# Supplementary Note: Antibody Swaps Against a Phosphopantetheine-Binding Protein

The target was a phosphopantetheine-binding protein from Actinomycetes; the sequence shown may be one domain of it. Proteins of this family typically carry their cofactor on a serine within a short Asp-Ser-Leu motif.

Target sequence: MLAPVHAITTELIVGLIQAQVPDLGAEIPLSGDTDLWAAGMDSLSSVAVIVAVEEECDVEFPDELLTREVFSSAASIAAAVRSLT

The binder was an antibody Fv, a heavy and a light variable domain, numbered sequentially along each chain.

Starting design: VH: EVQLVESGGGLVQPGGSLRLSCAASGFTISSYYMHWVRQAPGKGLEWVAEFKPSKGSTYYADSVKGRFTISADTSKNTAYLQMNSLRAEDTAVYYCARLKDSNSELLLDFFRTYWGQGTLVTVSS VL: DIQMTQSPSSLSASVGDRVTITCRASQSIGSVLAWYQQKPGKAPKLLIYSASSLQSGVPSRFSGSRSGTDFTLTISSLQPEDFATYYCQQFRSSAWTFGQGTKVEIK

The predicted pose of the binder on its target:
């Protein structure tokens, strides 16, 4: 368990994604349920999201959570982070 | 089989120009991040430029910005590096490289790279 | 820019020795780091991707690990064909950066 941070919410993760990948959601606003891969997330932008979430939430994703399914939405990312805390 | 073949290297005088080509086979370049990386004789690796043809986005190292232009002709499945205002410090073997695109169920697989054999550029009077 | 500090710059070792090469990133890059082997006159060959994943066809004596921003390449039992220069590379940003390289010489 790392130092406490803000409550891990889907809205926090949406904000991190928008900050790291501004082009994502340029046409349709991001929500917690937006399919990030369909919205245009790719290999490089997924890295930016992973690192930003790890830094903000003070977690390190185990390899088994670094999946396309977990990173398919802000909601699924938030759930994965909560499982680590 | 994925293959990248660089060509267009040679001897050029300072201030001159060259265009390097990177012919790709075994995949369609429009779907991938394409990179140029160079290595001066006896030195380490230096990233030069990135291009994703499907996005049209480009990014350059500060050392080459304004002098080099990366592009692609997707009908020929070929990436290019146009090098202008060449300097002695641009002397290097130039490699093209490909980053794997986001097809995998596992995100860690995205970061495999494939490299060509390189082409030598010598900038000398 | 993300700086990659690689050490040592060179080493000499005997066949069978355990060899360890390290890289430190100047800021967090997660596990988005590759290790390459390069022999004279050849392109870099990918050994390890994503800090610890072994590329297909690479011998199992090569392994990688991460602790925070510190990354390690280990050759568990050095072989004569492992004479080469090794580089780390980060992929977190579009501006790739490489360690300066480690030349491994076989005694």
């Amino acid at each position: 368990m790392l130092a406490p941070v803000h409550a891990i919410t889907t809205e926090l993760i949406v904000g991190l994604i928008q900050a790291q990948v501004p082009d994502l959601g340029a046409e349709i606003p991001l929500s917690g349920d937006t399919d990030l891969w369909a919205a245009g997330m790719d290999s490089l932008s997924s890295v930016a999201v992973i690192v930003a979430v790890e830094e903000e939430c003070d977690v390190e994703f185990p390899d088994e959570l670094l999946t396309r399914e977990v990173f398919s939405s802000a909601a699924s990312i938030a759930a994965a982070v909560r499982s680590l805390t | 089989e994925v293959q990248l073949v660089e060509s267009g290297g040679g001897l050029v005088q300072p201030g001159g120009s060259l265009r390097l080509s990177c012919a790709a086979s075994g995949f369609t370049i429009s779907s991938y991040y394409m990179h140029w990386v160079r290595q001066a004789p006896g030195k380490g690796l230096e990233w030069v430029a990135e291009f994703k043809p499907s996005k049209g986005s480009t990014y350059y190292a500060d050392s080459v910005k304004g002098r080099f232009t990366i592009s692609a002709d997707t009908s020929k499945n070929t990436a290019y590096l146009q090098m202008n205002s060449l300097r002695a410090e641009d002397t290097a073997v130039y490699y093209c490289a490909r980053l794997k695109d986001s097809n995998s169920e596992l995100l860690l697989d995205f970061f495999r790279t494939y490299w060509g054999q390189g082409t030598l550029v010598t900038v000398s009077s | 820019d993300i700086q990659m500090t690689q050490s040592p710059s060179s080493l000499s070792a005997s066949v069978g020795d355990r060899v360890t090469i390290t890289c430190r990133a100047s800021q967090s890059i997660g596990s988005v780091l590759a290790w390459y082997q390069q022999k004279p006159g050849k392109a870099p060959k990918l050994l390890i991707y994503s800090a610890s994943s072994l590329q297909s066809g690479v011998p199992s004596r090569f392994s990688g690990s991460r602790s925070g921003t510190d990354f390690t390449l280990t050759i568990s039992s050095l072989q004569p064909e492992d004479f080469a220069t090794y580089y780390c590379q980060q992929f977190r940003s579009s501006a790739w950066t490489f360690g300066q390289g480690t030349k491994v010489e076989i005694k």

Nothing here was tested at the bench: structures and outcomes alike were computed by a prediction model.

The site on the target combined a greasy surface (W37, L44, V47, I50, V51, L66, F71) with many acidic residues (D42, E54, E55, E60, D63, E69). In the starting model, heavy K52 and K55 formed salt bridges with D42, the long heavy CDR3 covered much of the greasy surface, and light R66 paired with E60. Each step below made two swaps in the incumbent, the best design so far, and a pair was carried forward only if it ranked higher.

## Step 1: heavy Y33L and heavy F110L

Heavy Y33, in CDR1, hydrogen-bonded to target D42 and packed against D42 and L44. Heavy F110, in CDR3, lay against W37 and S43. Both became leucine. The pair was inferior by the score, and the starting design remained the incumbent. L33 kept only a slight contact with S43, while L110 held S43 but lost W37. Leucine has neither a hydroxyl nor an aromatic ring, which may account for the lost contacts.

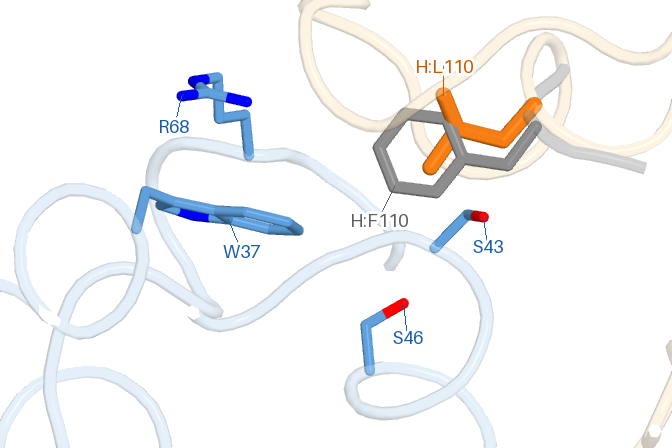
Close-up of heavy F110L near target W37, S43, S46 and R68, with the old side chain in gray, the new one in orange and target residues in blue. Each close-up shows one of several predicted models, with close polar atoms joined by dashes; the description keeps to bonds found in a majority of the models.

## Step 2: heavy S102D and heavy F111H

Both positions were in heavy CDR3. S102 packed on target W37 and D42, and its backbone hydrogen-bonded to R68; F111 packed on S43 and V47. The double swap was predicted to be harmless, ranking about level, so the incumbent stayed. D102 put a negative charge near D42 but gained side-chain hydrogen bonds to S43, including its backbone, and kept the backbone bond to R68. H111 had no lasting contact. The new hydrogen bonds may have offset the charge repulsion.

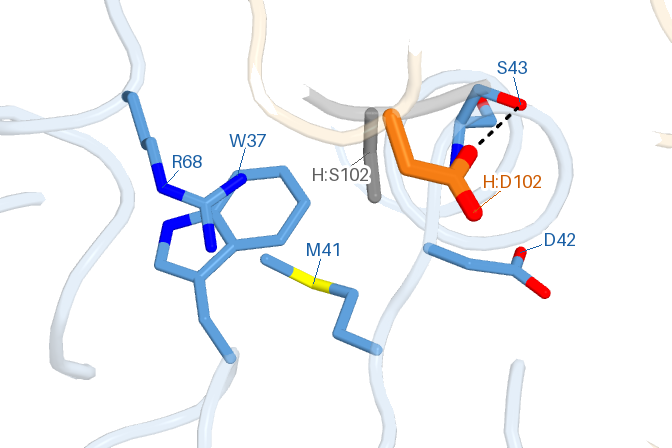
Close-up of heavy S102D near target W37, M41, D42, S43 and R68.

## Step 3: heavy S102Y and light F91Y

Heavy S102 was changed again, from the same contacts with target W37, D42 and R68. Light F91, in CDR3, touched L44 only lightly. With both as tyrosine, the modelled interface deteriorated, and the incumbent was unchanged. Y102 kept its backbone bond to R68 but no longer packed on W37 or D42; Y91 still grazed L44. A bulky ring probably could not settle where the small serine had fitted.

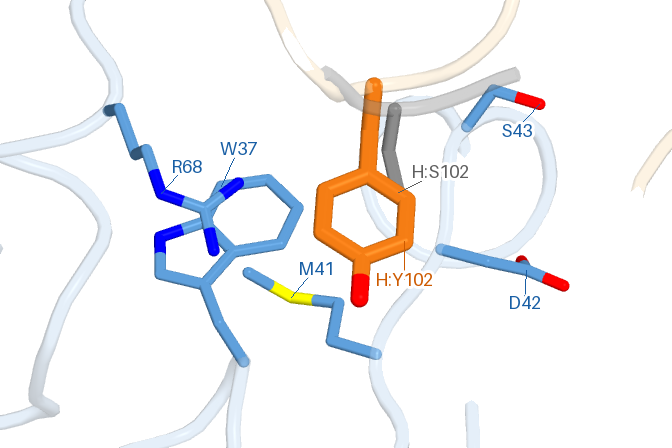
Close-up of heavy S102Y near target W37, M41, D42, S43 and R68.

## Step 4: heavy S102Y and heavy F111D

The S102Y swap returned, now beside F111D, which replaced the phenylalanine packed on target S43 and V47. This pair was predicted to be very harmful and was dropped. The model gave no dependable placement for either new residue, so their contacts cannot be read. One plausible factor was the negative charge that aspartate brought to a spot where phenylalanine had met greasy V47.

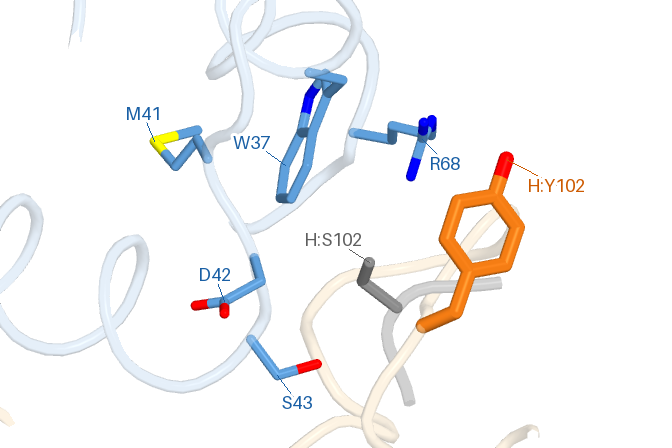
Close-up of heavy S102Y near target W37, M41, D42, S43 and R68.

## Step 5: light S28N and light S94L

Light S28, in CDR1, packed on target E55, and light S94, in CDR3, made a faint contact with L44. They became asparagine and leucine. By the score there was little to separate the pair from the incumbent, which was kept. N28 added V51 to its contact with E55, while L94 touched L44 as faintly as before. Elsewhere, heavy S102 lost its packing on D42 and heavy E105 came near the like-charged E69. These small gains and losses may simply have cancelled.

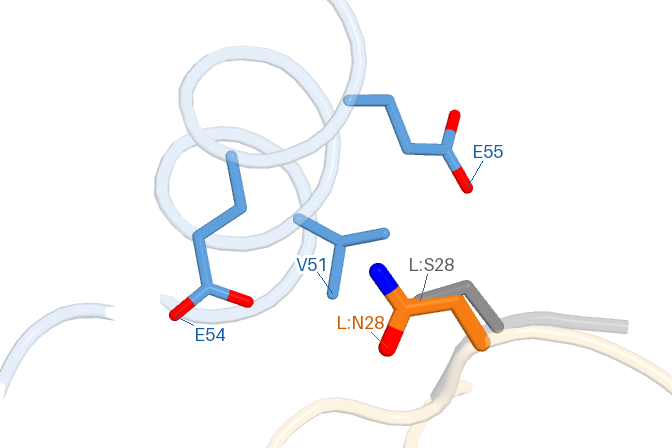
Close-up of light S28N near target V51, E54 and E55.

## Step 6: heavy L106P and heavy L108G

In heavy CDR3, L106 lightly touched target L66 and T67, whereas L108 packed on D63 and L66. The swaps brought in proline and glycine. The result was inferior by the score, and the incumbent stood. P106 made no lasting contact, G108 only brushed L66, and neighboring E105 lost its backbone pairing with R68. Glycine has no side chain to cover L66, a likely part of the loss, though the two swaps were not separated.

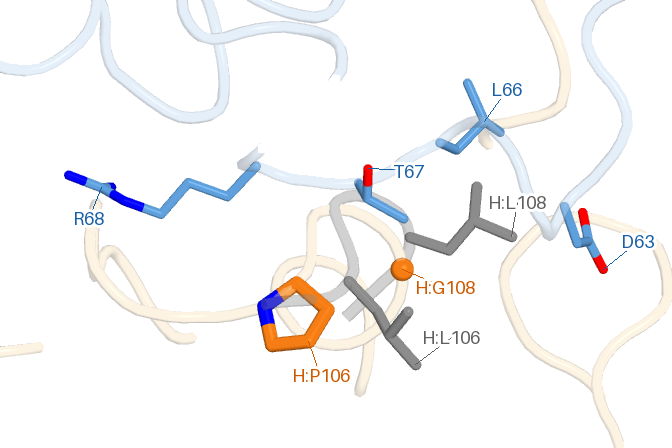
Close-up of heavy L106P and L108G near target D63, L66, T67 and R68.

## Step 7: heavy K100N and heavy F111T

Heavy K100, in CDR3, had a marginal contact with target S43; F111 still packed on S43 and V47. They became asparagine and threonine. This version was superior by the score and became the new incumbent, carrying both swaps. Yet neither new residue held a steady contact. F110 gained L44 but lost W37, S102 no longer packed on D42, and L108 let go of D63. The contacts do not explain the improvement, and neither swap can be credited alone.

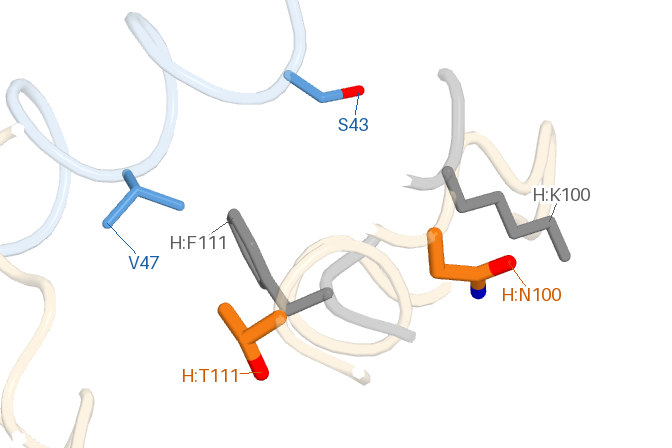
Close-up of heavy K100N and F111T near target S43 and V47.

## Step 8: heavy L107Y and heavy F110H

Heavy L107 was the most connected residue of CDR3: it packed on target W37, I50, L66, T67, R68 and F71 and paired with L66 through the backbone. F110 now packed on S43 and L44. Changing them to tyrosine and histidine was predicted to be very harmful, and the incumbent was retained. No trustworthy placement emerged for either residue. Tyrosine may have been too bulky for a position already in contact with so many target residues.

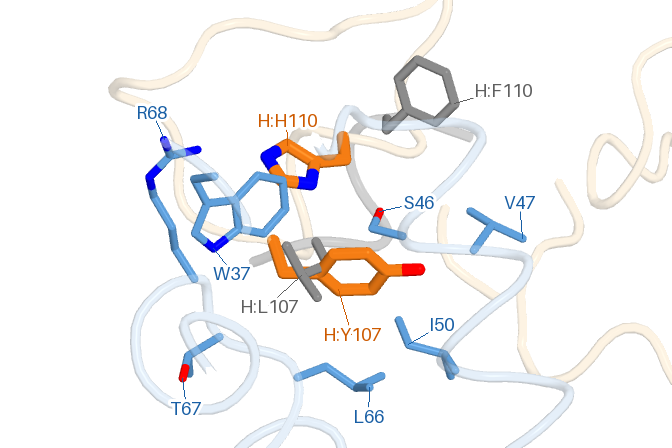
Close-up of heavy L107Y and F110H near target W37, S46, V47, I50, L66, T67 and R68.

## Step 9: light F91Y and light R92Q

In the incumbent, light F91 packed on target L44, and its neighbor R92 packed on V51. They became tyrosine and glutamine. The modelled interface deteriorated sharply, and the pair was not kept. Y91 lost its steady contact with L44, while Q92 still packed on V51. The added hydroxyl may have suited greasy L44 poorly; the loss of arginine's positive charge remains an unseparated alternative.

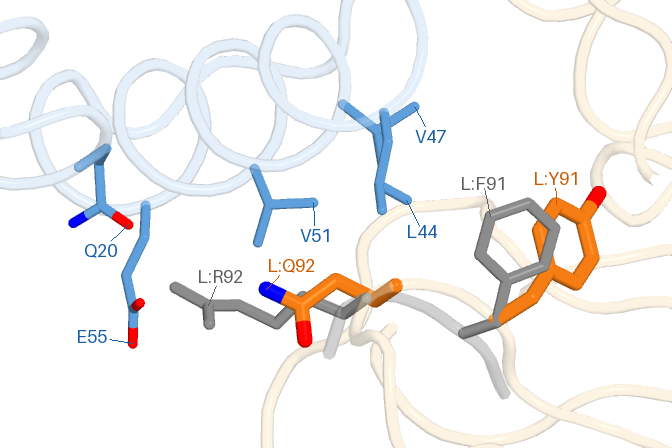
Close-up of light F91Y and R92Q near target Q20, L44, V47, V51 and E55.

## Step 10: heavy D101S and light F91H

Heavy D101, in CDR3, had no steady contact with the target, and light F91 packed on L44. The swaps were to serine and histidine. By the score this was far inferior, leaving the incumbent in place. Neither new residue could be placed with confidence, so no new contacts can be described. Histidine is more polar than phenylalanine, which may have made it a weaker partner for L44.

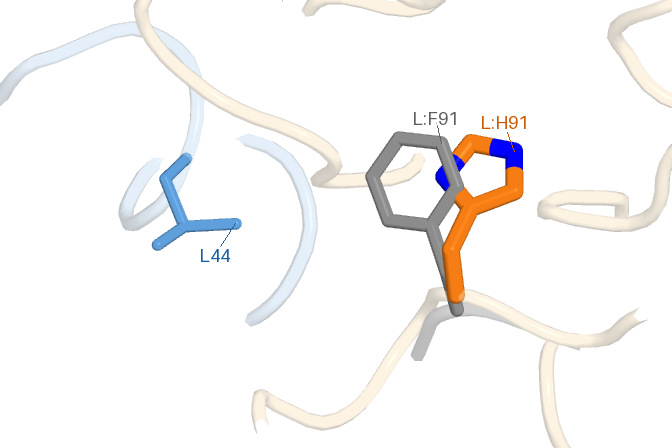
Close-up of light F91H near target L44, with the variant laid onto the earlier design's pose.

## Step 11: heavy K52R and heavy L108P

Heavy K52, in CDR2, only lightly touched target D42 in this incumbent, and L108 packed on L66. They became arginine and proline. The pair was predicted to be highly harmful and was set aside. Again, the positions of the new side chains were too uncertain to interpret. Arginine preserves lysine's positive charge, so the stiffness of proline in the CDR3 loop is the likelier cause, though this was not isolated.

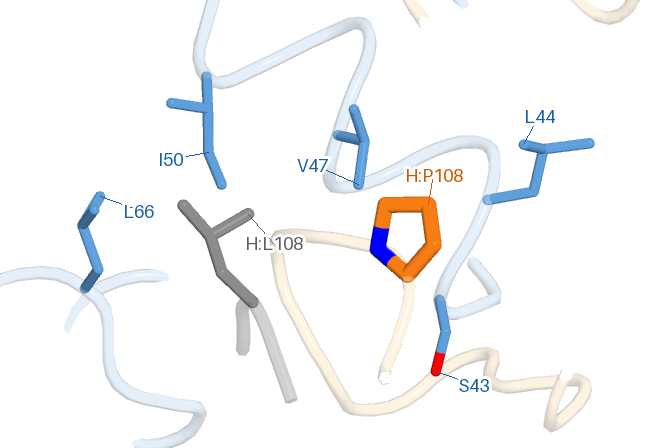
Close-up of heavy L108P near target S43, L44, V47, I50 and L66, with the variant laid onto the earlier design's pose.

## Step 12: heavy L107P and light G30V

Heavy L107 still had its six packing partners on the target and its backbone pairing with L66. Light G30, in CDR1, slightly touched V51 and E54. With proline and valine in their places, the design was far inferior by the score, and the incumbent held. V30 gained packing on I50, V51 and L66, but P107 lost I50, F71 and the backbone pairing. Proline is generally ill suited to such pairing, which may have outweighed the light chain's new contacts.

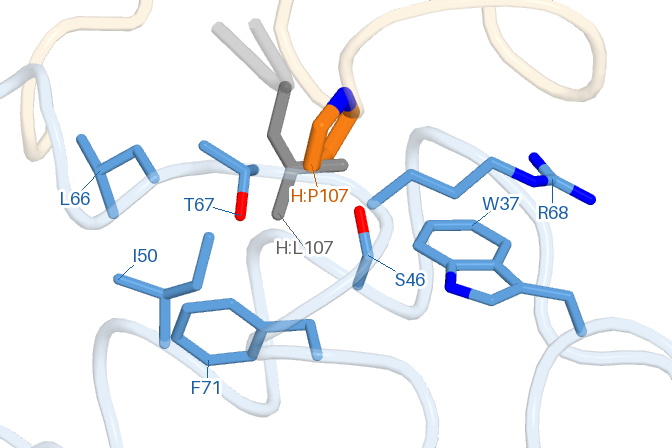
Close-up of heavy L107P near target W37, S46, I50, L66, T67, R68 and F71.

## Step 13: heavy L107I and heavy T111F

L107 was changed once more, this time to isoleucine, while T111, which had no steady target contact, reverted to phenylalanine. The modelled interface improved, and both swaps entered the new incumbent, which also kept N100. I107 held W37, I50, L66, T67, F71 and the backbone pairing, giving up only R68. F111 again packed on S43 and V47, F110 regained W37 and added R68, and L108 regained D63. The restored aromatic packing may have helped, but its earlier removal had also accompanied a gain, so the credit stays open.

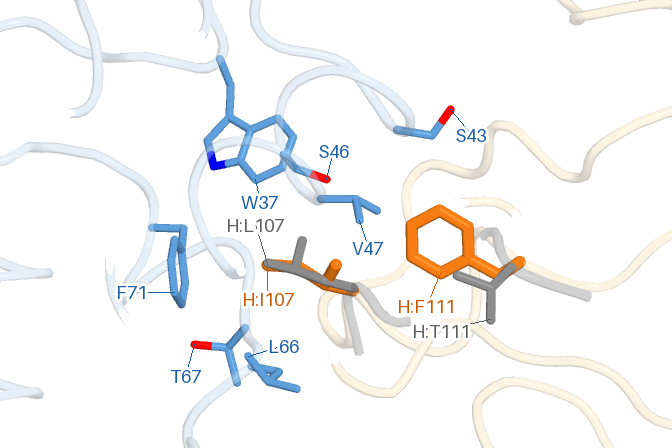
Close-up of heavy L107I and T111F near target W37, S43, S46, V47, L66, T67 and F71.

## Step 14: heavy S104D and heavy I107V

Heavy S104, in CDR3, barely reached target R68; I107 had the contacts just described. They became aspartate and valine. The pair was predicted to be very harmful, and the incumbent remained. D104 came no closer to R68. V107 kept the backbone pairing and gained R68, but lost I50 and F71, and F111 lost S43. Valine is smaller than isoleucine, which may explain the shorter reach.

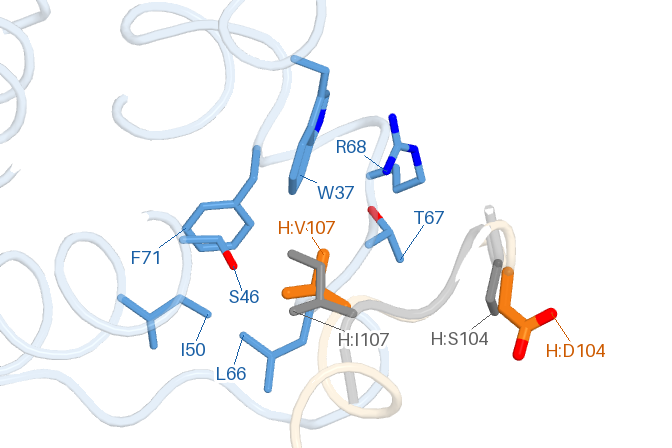
Close-up of heavy S104D and I107V near target W37, S46, I50, L66, T67, R68 and F71.

## Step 15: heavy I107L and heavy F111Y

I107 went back to leucine from its contacts with target W37, I50, L66, T67 and F71, and F111, packed on S43 and V47, became tyrosine. The result was inferior by the score, and the incumbent was kept. L107 gained R68 but lost I50; Y111 kept its packing and added a hydrogen bond to S46. Isoleucine's branched shape may have suited the spot better, but the contacts alone do not settle it.

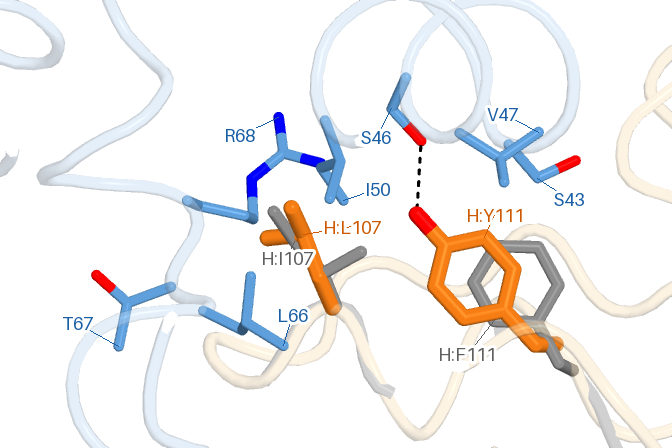
Close-up of heavy I107L and F111Y near target S43, S46, V47, I50, L66, T67 and R68.

## Final design

The best design overall was the one from step 13. It differed from the start only by heavy K100N and L107I, and was far superior to it by the score.

Final design: VH: EVQLVESGGGLVQPGGSLRLSCAASGFTISSYYMHWVRQAPGKGLEWVAEFKPSKGSTYYADSVKGRFTISADTSKNTAYLQMNSLRAEDTAVYYCARLNDSNSELILDFFRTYWGQGTLVTVSS VL: DIQMTQSPSSLSASVGDRVTITCRASQSIGSVLAWYQQKPGKAPKLLIYSASSLQSGVPSRFSGSRSGTDFTLTISSLQPEDFATYYCQQFRSSAWTFGQGTKVEIK

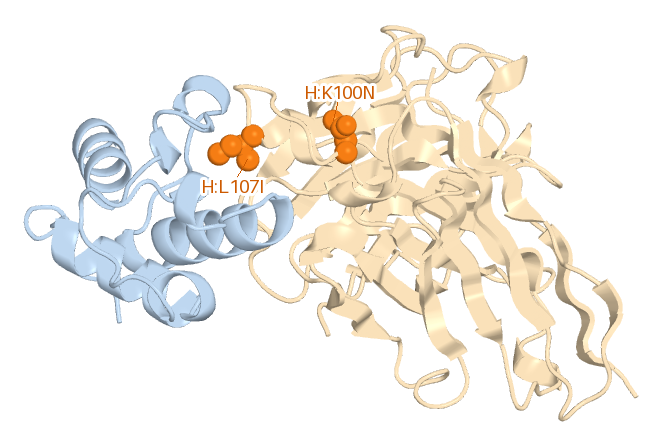
The whole final complex, with the target in pale blue, the binder in pale orange and the side chains that differ from the start as orange spheres.

## What this target wants from a binder

The predictions favored a greasy heavy CDR3 ringed by positive charge. Position 107 carried the most contacts and called for a mid-sized aliphatic side chain with its backbone pairing to target L66 intact: isoleucine was in the best design, leucine had served before it, and valine, tyrosine and proline all fared far worse, each alongside another swap. Leucine at 108 and phenylalanine at 110 also appeared worth keeping, since every pair that replaced either one ranked lower.

Position 111 was less strict. Phenylalanine was in the best design, and histidine and threonine appeared in pairs that held level or gained, but aspartate came with a large loss. At 102, serine or aspartate was tolerated, while tyrosine ranked lower both times. Asparagine at 100 stayed in the best design without a contact to explain it.

Around this core, heavy Y33, K52 and K55 met D42, and light R66 met E54 and E60, so hydroxyl and positively charged groups suited the acidic rim. In the light chain, phenylalanine at 91 was favored over tyrosine or histidine, whereas 28 and 94 seemed permissive. The predictions advised against proline at 106 to 108, and against bulk at 102 or 107. All swaps were tested in pairs, so these single-position lessons remain provisional.